The target is a PAS fold-3 domain-containing protein from Hyphomicrobiales incertae sedis, possibly a single domain of it.

Target sequence: MLKDRTSLAIMPMPLPTPAIGTWECELPFEHLTWSDEVYDLFELPRGMRITRSEALGFYTDESRAALETIRAGAIEKQESFTLDLEIHTALGKTRWVRITANIEYRDGVPHRLYGTKQDITAEKTEA

Starting nanobody: QVQLVESGGGLVQVGGSLRLSCVVSGSISLLIRMGWYRQAPGKRREMVADITLLGVPNYAGSVKGRFTISRDNAKKTSYLQMNNVKPEDTGVYYCRLRSVLNYWGQGTQVTVSS

Co-folded model of the target and the binder:
Amino acid sequence: MLKDRTSLAIMPMPLPTPAIGTWECELPFEHLTWSDEVYDLFELPRGMRITRSEALGFYTDESRAALETIRAGAIEKQESFTLDLEIHTALGKTRWVRITANIEYRDGVPHRLYGTKQDITAEKTEA
Amino acid sequence: QVQLVESGGGLVQVGGSLRLSCVVSGSISLLIRMGWYRQAPGKRREMVADITLLGVPNYAGSVKGRFTISRDNAKKTSYLQMNNVKPEDTGVYYCRLRSVLNYWGQGTQVTVSS
């Protein structure tokens, strides 16, 4: 039962791990809660009140459309999802965000979405 | 219902100044980006300036140093200060608002005369 310590040996120079933010969205009224890291990702003041509708405005039109399509399909099919999406921050900087989402149901009705948001801009610029 | 109303357009002599205003009304609480575009006859609408939520401006090269964009979030208003105007600045100036969607005003005419 030795722990597989080879993960460090396999990666002799570990890549920096970008900060990972957490989020949740309570349904049906879409009450949004963000960790500090998500505010930092969007370059918004931490704790600023923001609705989901307002937050969608930071995504490019293409990314917002993709997010809404995949989210709706995932809710219907009761599936989690992961998407790489482009935003323009509150200071106008272009960033790529990997979003993960899980969906909680109560009696077949979607009740809450939750997941992570991570800056992956470095991955997109190195390709 | 969201409306953008431009004002301040008109005639201005070459080298003169003009200030455009755009007031946003309706059920919008977050004004992500506000900006100004212009269209001369026979040309495509082009960006002139915009300003982000936290006040970072961006300008077309043809207007840098002559035009200044600003915003007043409490009044839901953006301003375009046009200094040292040139004949090529003539056109219809449109206010743009980025929120979840993009919204446009109906435009205000600016005519630069010699």

The site joins a largely helical stretch of the target, including Ser53, Glu54, Gly57, Phe58, Asp61 and Arg64, to a loop carrying Ala90 and Leu91. Numbering is sequential along each chain and follows no antibody scheme. All structures and binding outcomes here are computed, with no affinity measurements behind them. Each mutant alters the running best, initially the starting nanobody.

## Mutant 1

Binder Ile32 rests against target Gly57 and Phe58, while binder Arg98 hydrogen-bonds to the target's backbone and pairs with its Asp61. What do p.Ile32Pro and p.Arg98Lys do?

Prediction: The mutant is predicted to bind far worse. Lysine keeps the salt bridge without the backbone bonds, and proline loses target Phe58; either loss may matter.

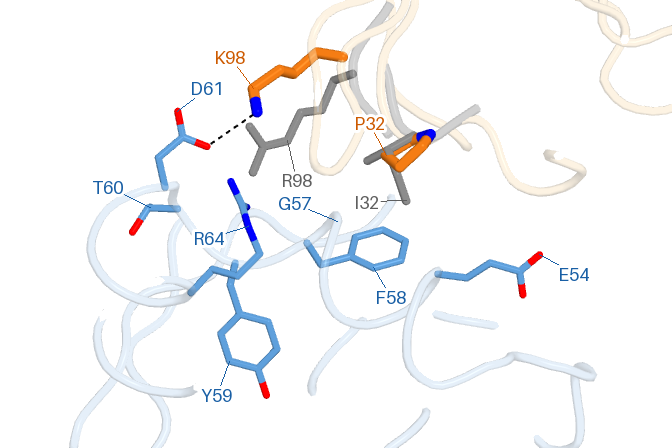
Mutations p.Arg98Lys and p.Ile32Pro (old side chains gray, new orange) beside target Gly57, Phe58 and Asp61 (blue). Only one of the repeated predictions is pictured each time, with dashes for its possible hydrogen bonds; only those that persist from model to model count as bonds in the text.

## Mutant 2

Binder Leu30 touches target Glu54 and Phe58; binder Leu54 lies against target Ala90 and Leu91. How do p.Leu30Gly and p.Leu54Ile fare?

Prediction: Far worse binding is expected, and no reliable pose emerges. Glycine may remove needed packing, or the branching of isoleucine may disturb CDR2.

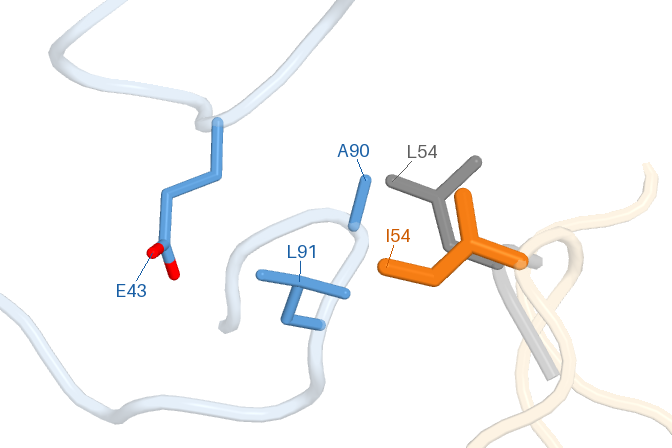
Mutation p.Leu54Ile, overlaid on the earlier pose, near target Ala90 and Leu91.

## Mutant 3

In CDR3, the backbone of Val100 hydrogen-bonds to target Arg64. What follows from p.Val100Pro?

Prediction: Computed binding is about the same, so valine stays. Proline touches target Ser53 instead, and binder Leu30 gains a backbone bond to target Glu54, perhaps an even trade.

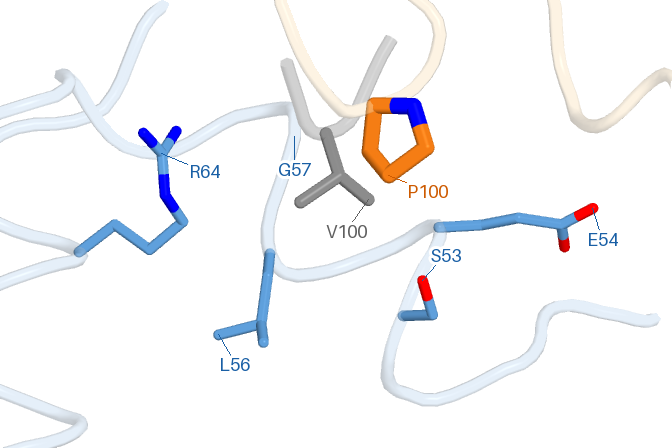
Mutation p.Val100Pro near target Ser53 and Arg64.

## Mutant 4

Val56 in CDR2 leans on target Leu91. What happens with p.Val56Glu?

Prediction: This mutant is predicted to bind far worse and cannot be confidently placed. A charged carboxylate probably makes a poor partner for a nonpolar leucine.

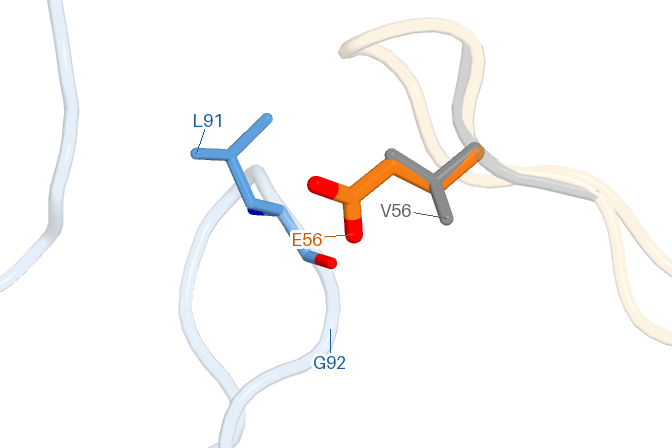
Mutation p.Val56Glu, overlaid on the earlier pose, near target Leu91 and Gly92.

## Mutant 5

Binder Leu54 bonds backbone to backbone with target Ala90, and binder Val100 reaches target Arg64. What about p.Leu54Arg with p.Val100Gln?

Prediction: Predicted to bind better, this becomes the running best. Arginine keeps the loop contacts and adds a hydrogen bond to the backbone of target Glu43; glutamine bonds to target Ser53. Either new bond could help.

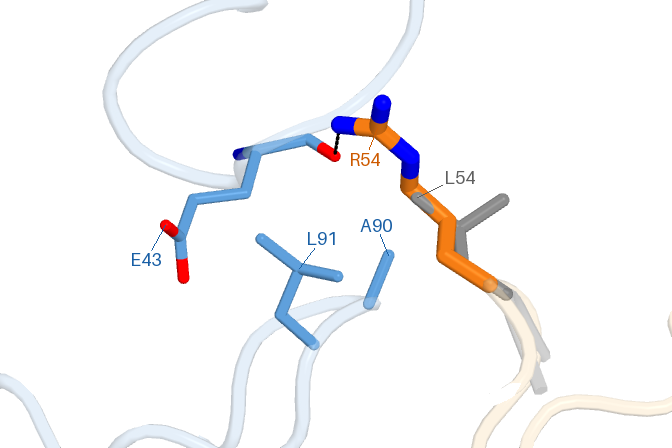
Mutation p.Leu54Arg beside target Glu43, Ala90 and Leu91.

## Mutant 6

Binder Leu30 contacts target Glu54 and Phe58, binder Arg54 reaches target Glu43, and binder Leu101 grazes target Arg64. How do p.Leu30Val, p.Arg54Leu and p.Leu101Asp combine?

Prediction: Modelled binding is better, and all three carry forward alongside Gln100. Valine nestles against target Met48, Ile50 and Glu54, bonding to the last through its backbone. The restored leucine gives up target Glu43, and aspartate makes no stable contact. A closer CDR1 fit is plausible, though no mutation is isolated.

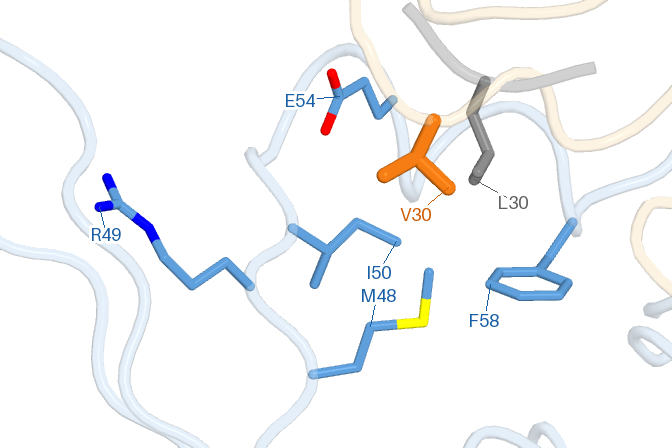
Mutation p.Leu30Val among target Met48, Ile50, Glu54 and Phe58.

## Mutant 7

Binder Val56 touches target Leu91, binder Arg98 bonds to the backbone of target Gly57 through Tyr59, and binder Ser99 bonds to target Ser53 and Arg64. What comes of p.Val56Ile, p.Arg98Ile and p.Ser99Lys?

Prediction: The result is predicted to bind far worse. All three still touch the target, but Ile98 lacks arginine's hydrogen bonds, and binder Leu54 loses its backbone bond to target Ala90. These losses may outweigh the added packing.

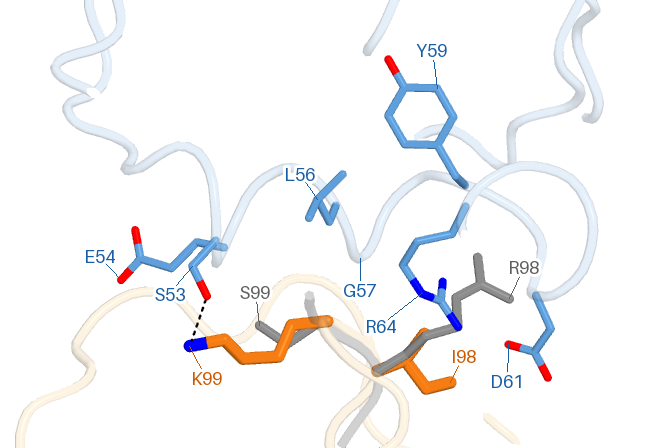
Mutations p.Arg98Ile and p.Ser99Lys near target Ser53, Gly57 and Arg64.

## Mutant 8

Binder Ile32 and Arg98 meet target Gly57 and Phe58, while binder Gln100 now contacts target Ser53, Leu56, Arg64 and Glu68. What do p.Ile32Met, p.Arg98Ile and p.Gln100Trp bring?

Prediction: Binding is predicted to be far worse, with no dependable pose. Replacing two polar side chains with hydrophobic ones may sacrifice hydrogen bonds.

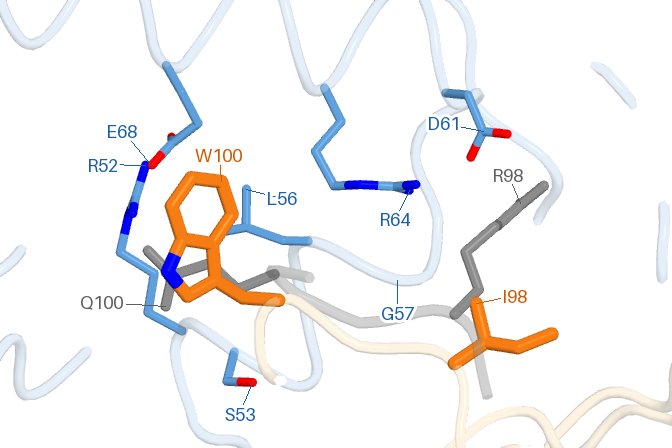
Mutations p.Gln100Trp and p.Arg98Ile near target Ser53, Gly57 and Glu68.

## Mutant 9

In CDR1, Val30 sits against target Met48, Ile50 and Glu54, and binder Ile32 covers target Gly57 and Phe58. How do p.Val30Tyr and p.Ile32Asn fare?

Prediction: The mutant is expected to bind far worse, its placement uncertain. Tyrosine may be too bulky, or asparagine too polar, for this surface.

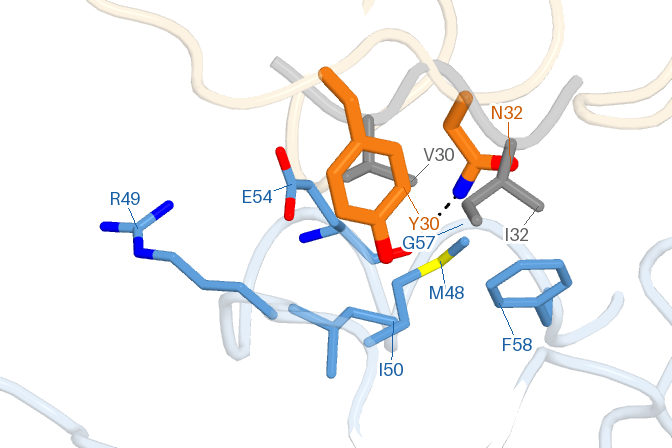
Mutations p.Val30Tyr and p.Ile32Asn near target Met48, Glu54 and Phe58.

## Mutant 10

Thr52 in CDR2 hydrogen-bonds to the backbone of target Ala90. What does p.Thr52Phe do?

Prediction: It makes predicted binding far worse. The ring lies against target Leu91 and Gly92 but cannot supply that bond, and CDR1 loses backbone bonds to target Glu54. Its bulk may shift the whole binder.

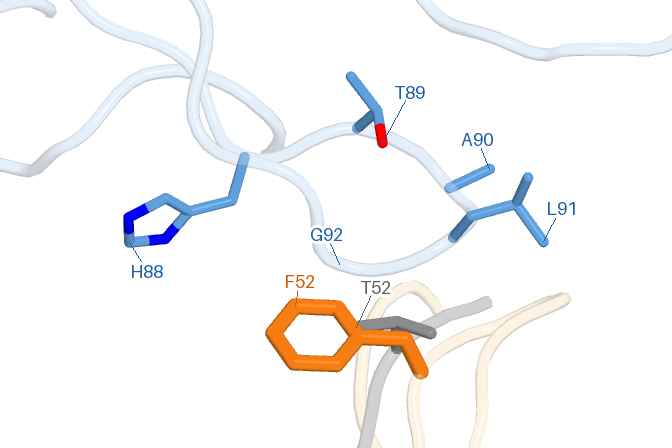
Mutation p.Thr52Phe beside target Ala90, Leu91 and Gly92.

## Mutant 11

Binder Arg98 bonds to the target's helical backbone and His88, but lies near target Arg64, another positive charge. What follows from p.Arg98Thr?

Prediction: The mutant is predicted to bind about as well, and arginine stays. Threonine only brushes target Gly57, Asp61 and Arg64. Relief from repulsion may offset the lost bonds.

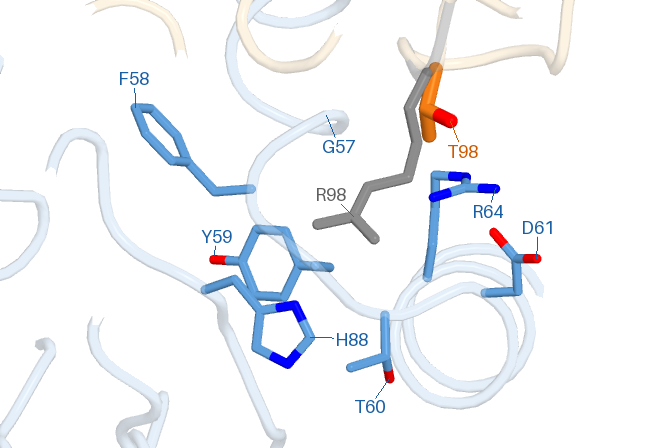
Mutation p.Arg98Thr near target Gly57, Asp61 and Arg64.

## Mutant 12

Binder Ile28 touches target Glu54, while binder Ile32 and Arg98 share target Gly57 and Phe58. What about p.Ile28Val, p.Ile32Pro and p.Arg98Asp?

Prediction: Far worse binding is computed, without a trustworthy pose. Aspartate could repel target Asp61, and proline could distort CDR1.

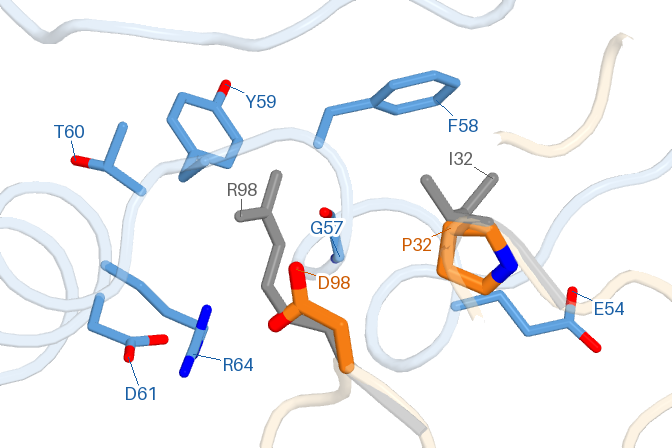
Mutations p.Arg98Asp and p.Ile32Pro, overlaid on the earlier pose, near target Phe58 and Asp61.

## Mutant 13

Binder Arg98 still bonds to the backbone of target Gly57 through Tyr59, close to target Arg64. What happens with p.Arg98Trp?

Prediction: This mutant is predicted to bind better and becomes the running best. Tryptophan covers target Gly57 and hydrogen-bonds to target Asp61. Glycine leaves the helix backbone exposed, which probably suits a flat ring that donates a hydrogen bond without carrying charge.

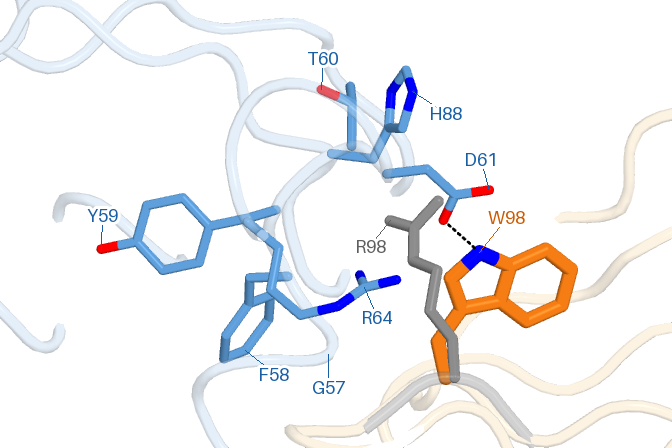
Mutation p.Arg98Trp near target Gly57, Asp61 and Arg64.

## Mutant 14

Binder Val30 touches target Met48 and Glu54, while binder Trp98 and Gln100 bond to target Asp61 and Glu68, respectively. How do p.Val30Leu, p.Trp98Lys and p.Gln100Asp combine?

Prediction: Together they give far worse modelled binding. Leucine adds contact with target Phe58, and lysine pairs with target Asp61 but returns positive charge near target Arg64. Aspartate loses target Ser53, Leu56 and Glu68. The CDR3 changes are plausible causes.

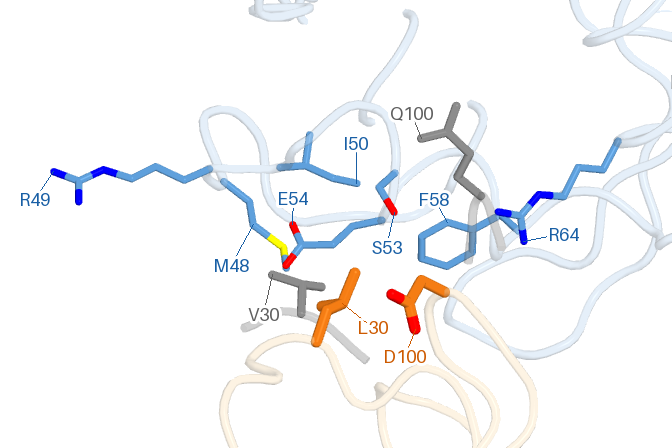
Mutations p.Val30Leu and p.Gln100Asp near target Met48, Glu54 and Arg64.

## Mutant 15

Binder Val56 touches target Leu91 and Gly92; binder Ser99 and Gln100 bond to target Arg64 and Glu68, respectively. What do p.Val56Tyr, p.Ser99Tyr and p.Gln100Tyr bring?

Prediction: The mutant is predicted to bind worse. All three rings find contacts, but the hydrogen bond to target Glu68 disappears, as does that from binder Trp98 to target Asp61. Packing apparently fails to replace them.

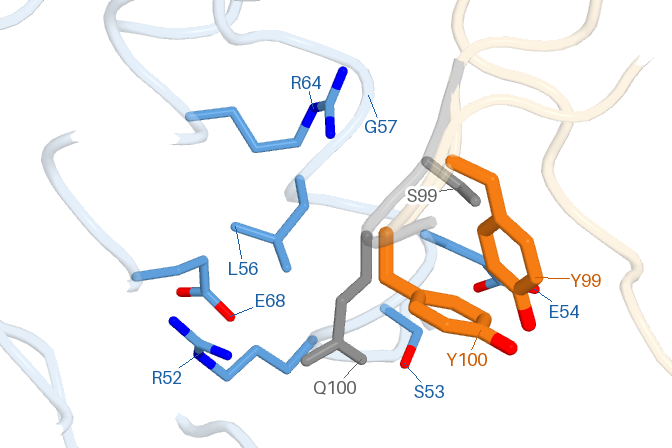
Mutations p.Gln100Tyr and p.Ser99Tyr near target Ser53, Glu54 and Leu56.

## Mutant 16

Binder Ile32 covers target Gly57 and Phe58; binder Gln100 and Asn102 bond to target Glu68 and Arg64, respectively. What comes of p.Ile32Pro, p.Gln100Glu and p.Asn102Thr?

Prediction: Worse binding is expected. Proline preserves the packing, but threonine scarcely reaches the target, and the bonds to target Glu68 and Asp61 vanish. Glutamate may be repelled by target Glu68.

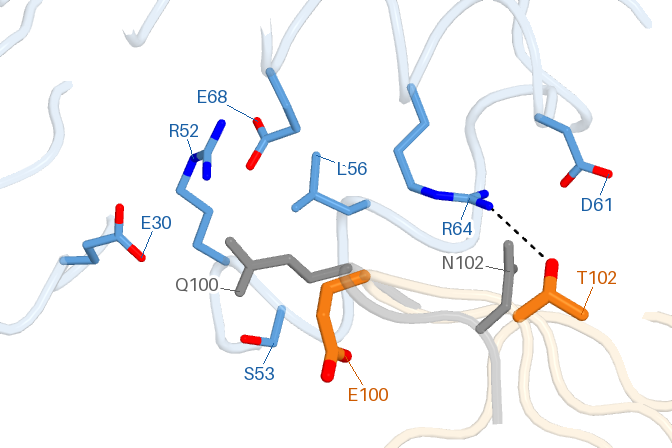
Mutations p.Gln100Glu and p.Asn102Thr near target Asp61, Arg64 and Glu68.

## Mutant 17

Binder Val30, Gln100 and Asn102 bond to target Glu54, Glu68 and Arg64, respectively. How do p.Val30Leu, p.Gln100Tyr and p.Asn102Tyr fare?

Prediction: This combination is predicted to bind far worse. With no reliable pose, contacts cannot explain why, though two added rings might crowd CDR3.

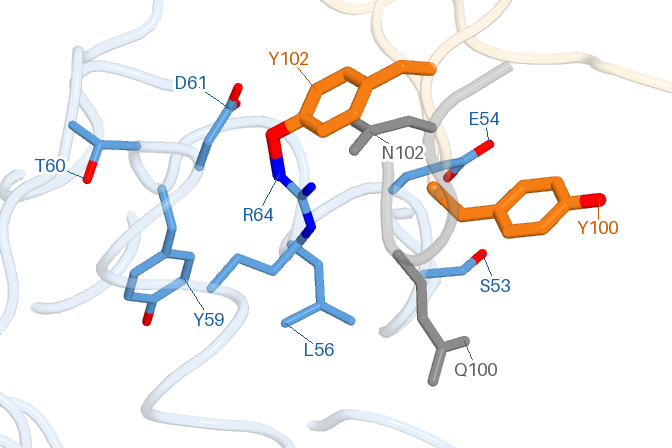
Mutations p.Gln100Tyr and p.Asn102Tyr near target Ser53, Asp61 and Arg64.

## Mutant 18

Binder Val30 meets target Met48 and Glu54, while binder Ser99 and Gln100 hold target Arg64 and Glu68. What follows from p.Val30Leu, p.Ser99Ala and p.Gln100Glu?

Prediction: Computed binding is far worse. Leucine retains valine's contacts, but alanine only skims the helix, glutamate loses target Glu68, and binder Trp98 loses its bond to target Asp61. A weakened CDR3 hydrogen-bond network may be responsible.

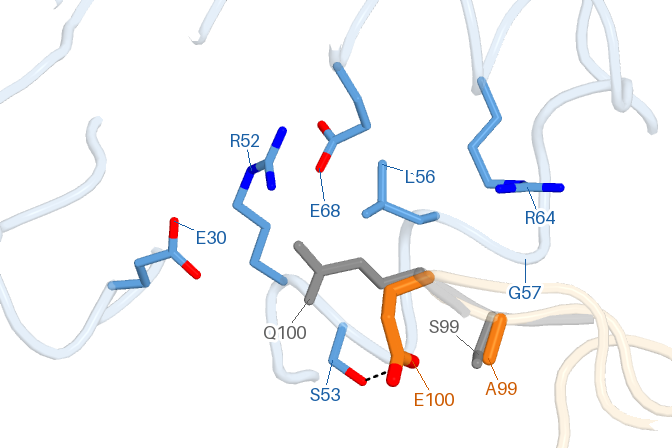
Mutations p.Gln100Glu and p.Ser99Ala near target Ser53, Arg64 and Glu68.

## What the target asks of a binder

The overall best is mutant 13, predicted to bind far better than the start, with a confidently modelled interface. It carries p.Leu30Val, p.Arg98Trp, p.Val100Gln and p.Leu101Asp.

Final sequence: QVQLVESGGGLVQVGGSLRLSCVVSGSISVLIRMGWYRQAPGKRREMVADITLLGVPNYAGSVKGRFTISRDNAKKTSYLQMNNVKPEDTGVYYCRLWSQDNYWGQGTQVTVSS

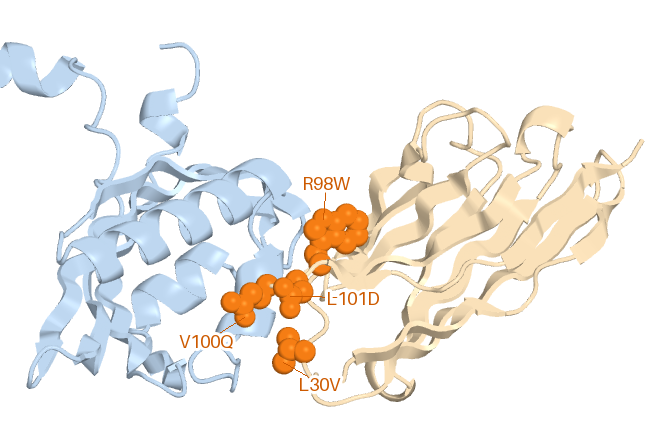
The final complex, with the target pale blue, the binder pale orange and the changed side chains as orange spheres.

In CDR1, the predictions favor branched hydrophobic side chains: Val30 against target Met48 and Glu54, and binder Ile32 over target Gly57 and Phe58. In CDR2, they favor the small hydrogen-bonding Thr52 with nonpolar Leu54 and Val56, which together grip target Ala90 through Gly92.

In CDR3, they favor neutral hydrogen-bond donors: Trp98, Gln100 and Asn102, reaching target Asp61, Glu68 and Arg64, respectively. Binder Arg96 adds a salt bridge to target Asp61. Only tryptophan's benefit is isolated by a single mutation.

The predictions argue most directly against a bulky ring at binder position 52 and negative charge at 56. More tentatively, since the mutations come in combinations, they disfavor proline at 32, acids at 98 or 100, and a return to leucine at 30.